The target is a DUF4286 domain-containing protein from Ignavibacteria: MVIYSVSVIIKREFEEEWFDWMLHIHIQNVLKTGFFSGYKIYKTIIPSTEGDNKTYVIQYECKSIDDYLAYKENFAASMQREHAKKFAGKIATARIVMEEVE

The starting design is a 78-residue minibinder: SPKRYRVDAIEPITIFAGLSDRGLVPALAAALGPNIVILRAVVERKSDDEKRLTVRLKRRDSTVERTFPIKVTIEHSQ

The site lies mainly on the target's β-strands. Binder strands 1 and 2 run along the target's C-terminal stretch, making backbone hydrogen bonds between T93 and V101. Binder helix 1 rests against target S7, I9 and I96, and the loop before it reaches target E50. All structures and binding effects here are predicted by computation, and none is a laboratory measurement.

Each mutant is built on, and compared with, the best design so far, which we call the baseline.

## Mutant 1: T14I

Binder T14, in strand 2, pairs its backbone with target T93. For the T14I mutant, we'd expect binding to be far weaker than the baseline's, so threonine stays.

I14 keeps the backbone bond. Elsewhere, some hydrogen bonds appear, while binder D8, L19 and A31 lose packing against target V97, I9 and S7, respectively. The binder may sit differently, but the contacts at position 14 do not explain so large a loss.

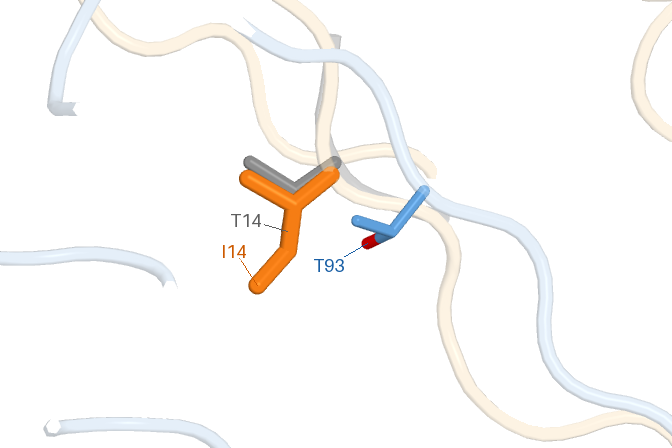
T14I beside target T93, with the old side chain in gray, the new one in orange and the target in blue. Here and below, any dashes link polar atoms that lie close in one sampled model; some don't hold up in repeat predictions, and the text doesn't count them.

## Mutant 2: P26R

Binder P26, in helix 1, rests against target P47. Grafting P26R onto the baseline is predicted to improve its grip on the target, and the mutation is carried forward.

R26 trades that contact for a hydrogen bond to the backbone of target S48. A long, flexible donor plausibly suits this loop. Removing proline, which lacks a backbone NH, may also help the helix.

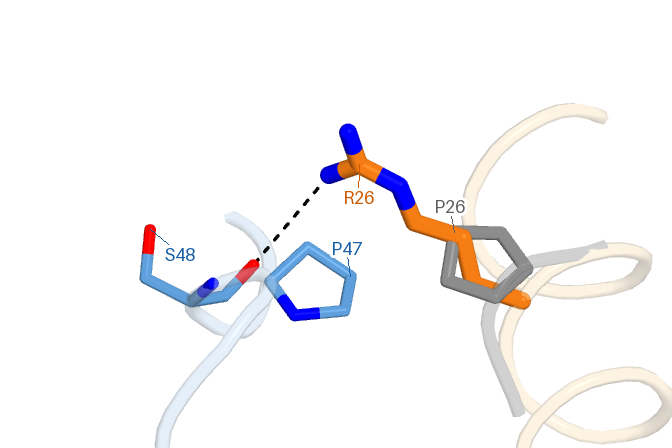
P26R with target P47 and S48.

## Mutant 3: D8L

Binder D8, in strand 1, touches target V97 and pairs with its backbone, with the negatively charged target E99 close by. By prediction, D8L leaves the binder holding the target more tightly, so it joins the baseline.

L8 preserves the pairing and lies against target I65, V97, M98 and E99. The likely benefit is twofold: repulsion between two carboxylates disappears, and a nonpolar side chain covers a largely nonpolar patch.

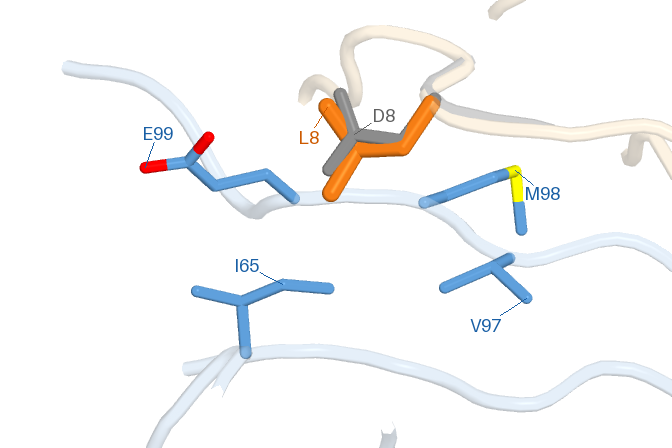
D8L with target I65, V97, M98 and E99.

## Mutant 4: L8I

Isoleucine now replaces binder L8, which spans target I65 and V97 through E99. For L8I, we'd expect binding on par with the baseline's, and leucine stays.

I8 keeps the backbone bond and most of the packing but no longer reaches I65. That contact seems dispensable when the side chain remains uncharged and hydrophobic.

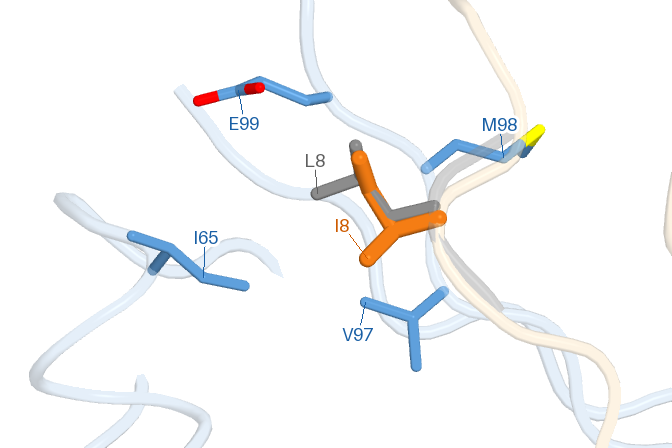
L8I with target I65, V97, M98 and E99.

## Mutant 5: E11K

Binder E11, in the loop between strands 1 and 2, forms a salt bridge with target K72 and meets target R95 through packing and a backbone bond. Introducing E11K leaves the predicted grip essentially unchanged, and E11 is retained.

K11 puts a positive charge near K72 but keeps both interactions with R95. The salt bridge apparently contributes little, perhaps because water screens these flexible side chains.

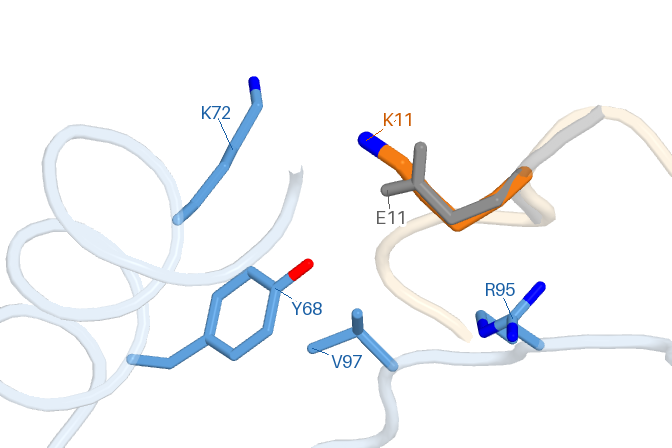
E11K with target Y68, K72, R95 and V97.

## Mutant 6: F16H

Binder F16, in strand 2, nestles among target I9, K11 and G89 through A92. In the model, F16H leaves the binder attached far less tightly, so it is set aside.

H16 still touches K11, G89 and I91 but loses I9, K90 and A92. Its smaller, more polar ring probably fills the space poorly and costs more to remove from water.

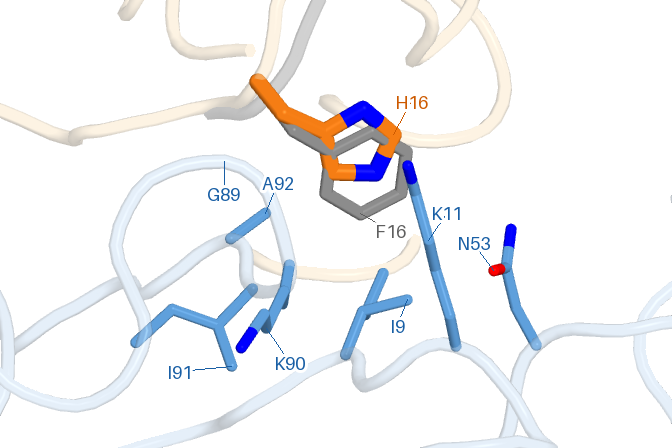
F16H with target I9, K11, N53 and G89 through A92.

## Mutant 7: Y5F

Binder Y5, in strand 1, lies against target I3, M98 and E100. With Y5F, we'd expect binding to match the baseline's, so Y5 remains.

F5 keeps those neighbors and adds target M1 and E99. This suggests that the ring does the useful work and the hydroxyl matters little.

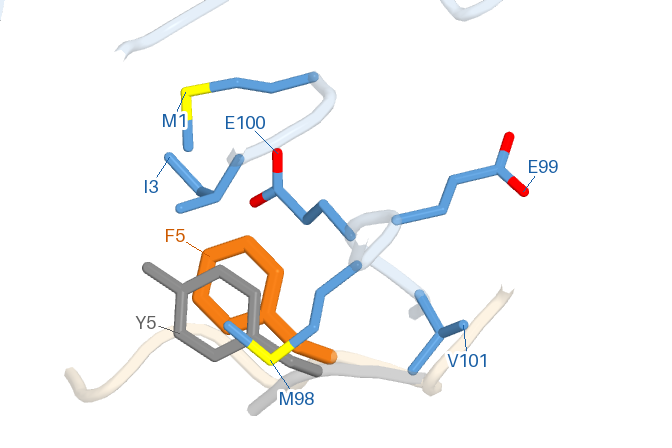
Y5F with target M1, I3 and M98 through V101.

## Mutant 8: S20N

Binder S20, in the loop before helix 1, hydrogen-bonds to target E50. Grafting S20N onto the baseline leaves its computed grip about the same, and serine is kept.

N20 also bonds to E50. A hydroxyl and an amide can each donate to a carboxylate, which may be why they are interchangeable here.

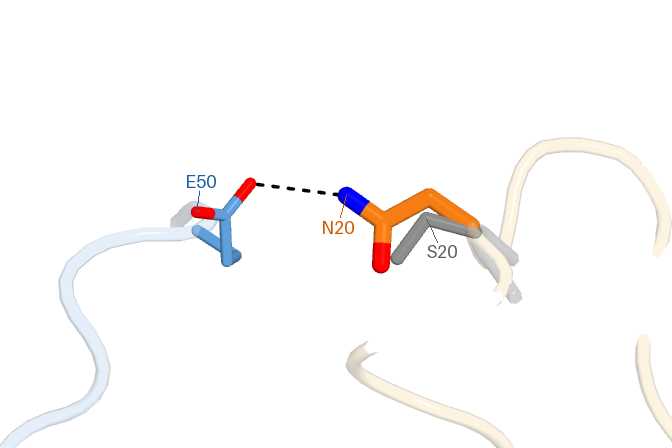
S20N with target E50.

## Mutant 9: G23F

Binder G23, in helix 1, makes a hydrogen bond from its backbone to target E50. G23F is predicted to leave the binder holding on less tightly, so glycine stays.

F23 loses that bond and presses against target I9, E50 and N53. The bond alone is an unlikely explanation, since L8I and Y5F lose it without penalty. More plausibly, a bulky nonpolar ring fits badly beside the polar E50 and N53.

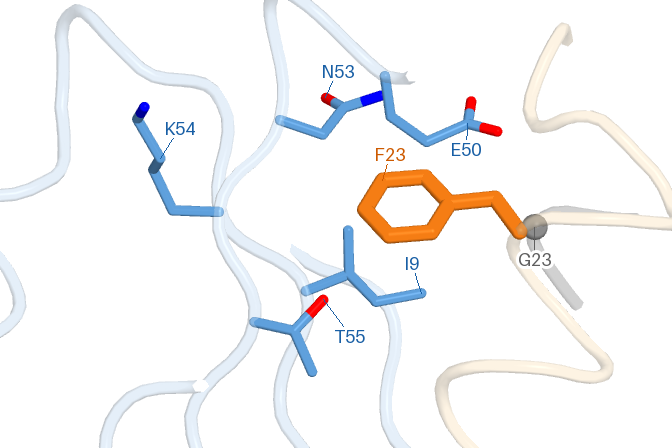
G23F with target I9, E50, N53, K54 and T55.

## Mutant 10: L19M

Binder L19, in the loop after strand 2, touches target I9. For the L19M mutant, we'd expect much the same binding as the baseline's, and L19 is retained.

M19 keeps I9 and also reaches target A92. Either hydrophobic side chain seems adequate, with methionine's extra reach perhaps offset by the cost of ordering a more flexible chain.

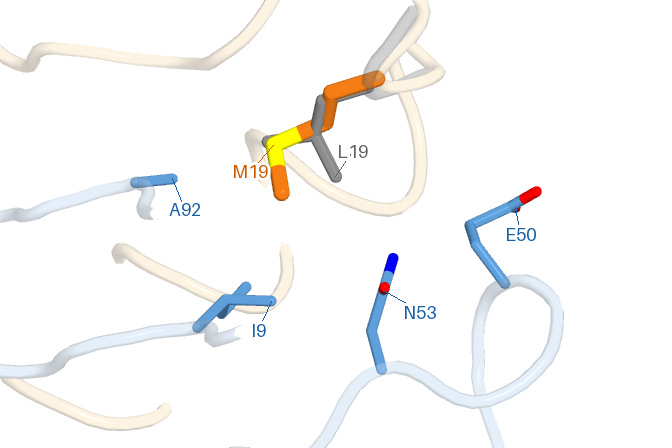
L19M with target I9, E50, N53 and A92.

## Mutant 11: F16Y

We return to binder F16 and its contacts with target I9, K11 and G89 through A92. Adding F16Y to the baseline makes no real difference to its modelled grip, so phenylalanine stays.

Y16 touches K11, G89, I91 and A92, hydrogen-bonds to target N53 and pairs with the backbone of I91. Like histidine, it loses I9 and K90, so those losses alone are unlikely to explain F16H. Tyrosine may fare better because its larger ring still reaches A92 and its new bonds compensate.

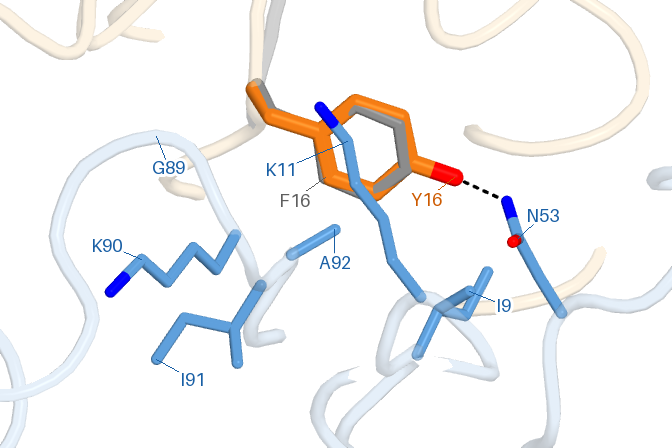
F16Y with target I9, K11, N53 and G89 through A92.

## Mutant 12: A27L

Binder A27, in helix 1, touches target I9 and hydrogen-bonds through its backbone to target S7. The prediction is that A27L leaves the binder more tightly bound, and this mutant becomes the baseline.

L27 keeps the bond and spreads across target S7, V8, I9, A92, T93 and A94. Alanine apparently leaves room over these two strands, and leucine fills it with nonpolar surface.

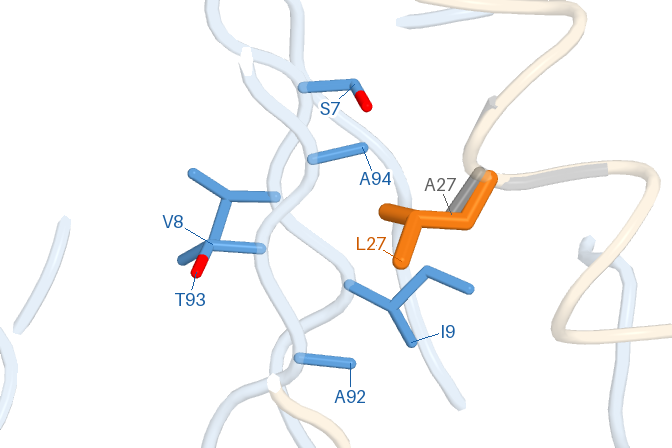
A27L with target S7 through I9 and A92 through A94.

## Mutant 13: R26H

In the current baseline, binder R26 only grazes target S48 and T49. For R26H, we'd expect binding comparable to the baseline's, so arginine remains.

H26 rests against target P47 and T55 and hydrogen-bonds to T55. Since two residues with different contacts do equally well, the earlier gain from P26R may owe more to removing proline than to any particular bond.

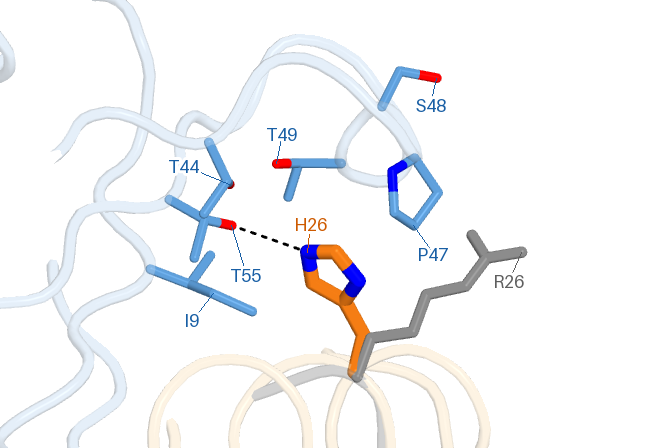
R26H with nearby target residues, including P47, S48, T49 and T55.

## Mutant 14: L32Y

Binder L32, in helix 1, sits against target I96. Grafting L32Y onto the baseline is expected to loosen its grip, and the mutation is dropped.

Y32 still touches I96, and binder G23 regains its bond to target E50, so the contacts do not explain the loss. A rigid ring with a polar tip may simply fit this spot less well than leucine.

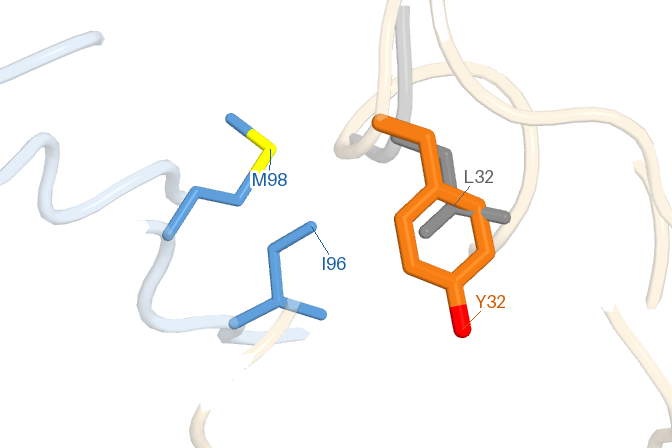
L32Y with target I96 and M98.

## Mutant 15: L8W

Binder L8 covers target I65, V97, M98 and E99. As modelled, L8W leaves the binder holding the target about as tightly, so leucine is kept.

W8 maintains the backbone pairing and gains target L69 but loses M98, while binder A9 loses its packing against V97. Leucine, isoleucine and tryptophan all perform alike, suggesting that hydrophobic character matters more here than size.

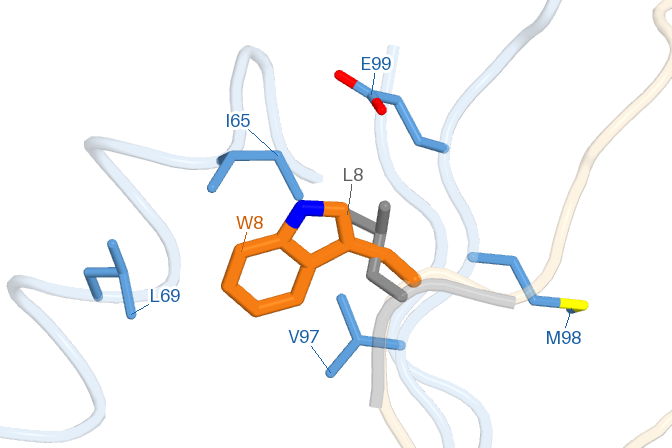
L8W with target I65, L69, V97, M98 and E99.

## Mutant 16: L28Q

Binder L28, in helix 1, is another neighbor of target I96. For the L28Q mutant, we'd expect much weaker binding than the baseline's, and L28 stays.

Q28 makes only glancing contact with target A94 and I96. Gains elsewhere, including a salt bridge from binder K3 to target E100, do not compensate. A polar amide probably disrupts the hydrophobic cluster that seats the helix on I96.

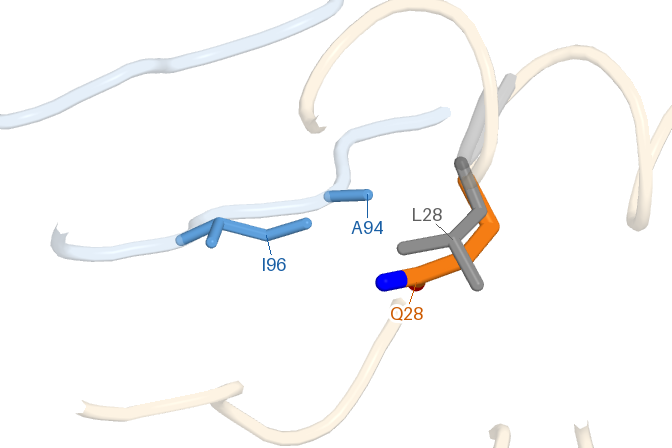
L28Q with target A94 and I96.

## Mutant 17: Y5F with L27 present

In the baseline carrying L27, binder Y5 touches target I3, M98, E99 and E100. Placing Y5F in this background leaves the predicted grip unchanged, so tyrosine remains.

F5 retains these contacts and adds target M1. As before, the hydroxyl appears dispensable.

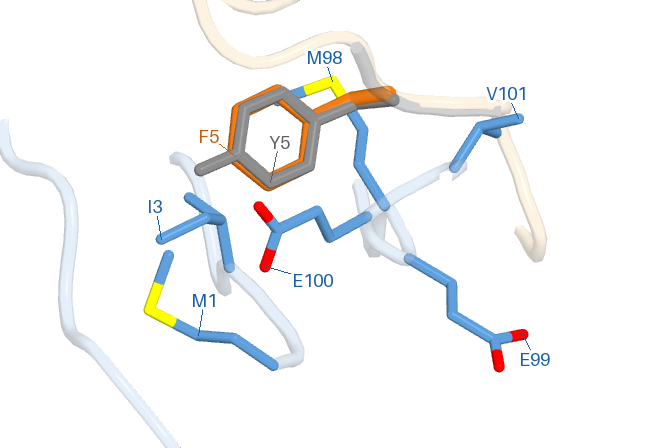
Y5F with target M1, I3, M98, E99, E100 and V101.

## The design and its interface

The best design in the series carries D8L, P26R and A27L, and is predicted to bind far more strongly than the start.

Its sequence is: SPKRYRVLAIEPITIFAGLSDRGLVRLLAAALGPNIVILRAVVERKSDDEKRLTVRLKRRDSTVERTFPIKVTIEHSQ

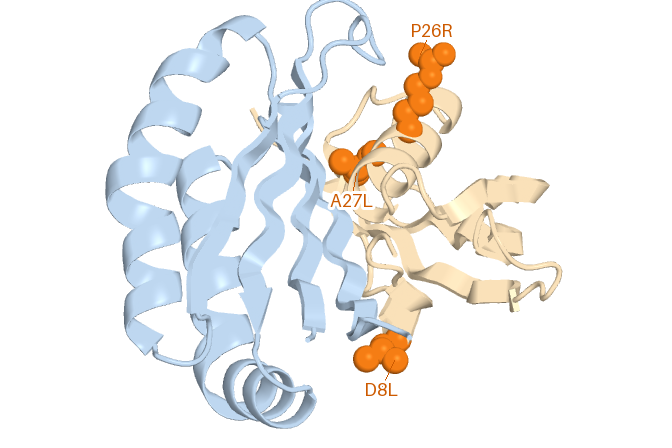
The whole complex, with the target in pale blue, the binder in pale orange and the side chains changed by D8L, P26R and A27L as orange spheres.

The predictions favor a binder that pairs its backbone with the target's C-terminal strands and covers the neighboring surface with hydrophobic side chains. On the binder's strands, this means a nonpolar residue at position 8, beside target V97 and E99, and phenylalanine or tyrosine at 16, against target G89, I91 and A92. On the helix, it means leucine at 27, spanning target I9 and A94, and leucines at 28 and 32 around target I96.

Other binder positions allow some choice: tyrosine or phenylalanine at 5, glutamate or lysine at 11, leucine or methionine at 19, serine or asparagine at 20, and arginine or histidine at 26.

The predictions argue most strongly against isoleucine in place of T14, histidine at 16 and glutamine at 28. They also disfavor aspartate at 8, proline at 26, phenylalanine in place of G23 and tyrosine at 32. Added bulk seems to help only where the target offers both room and a suitably nonpolar surface.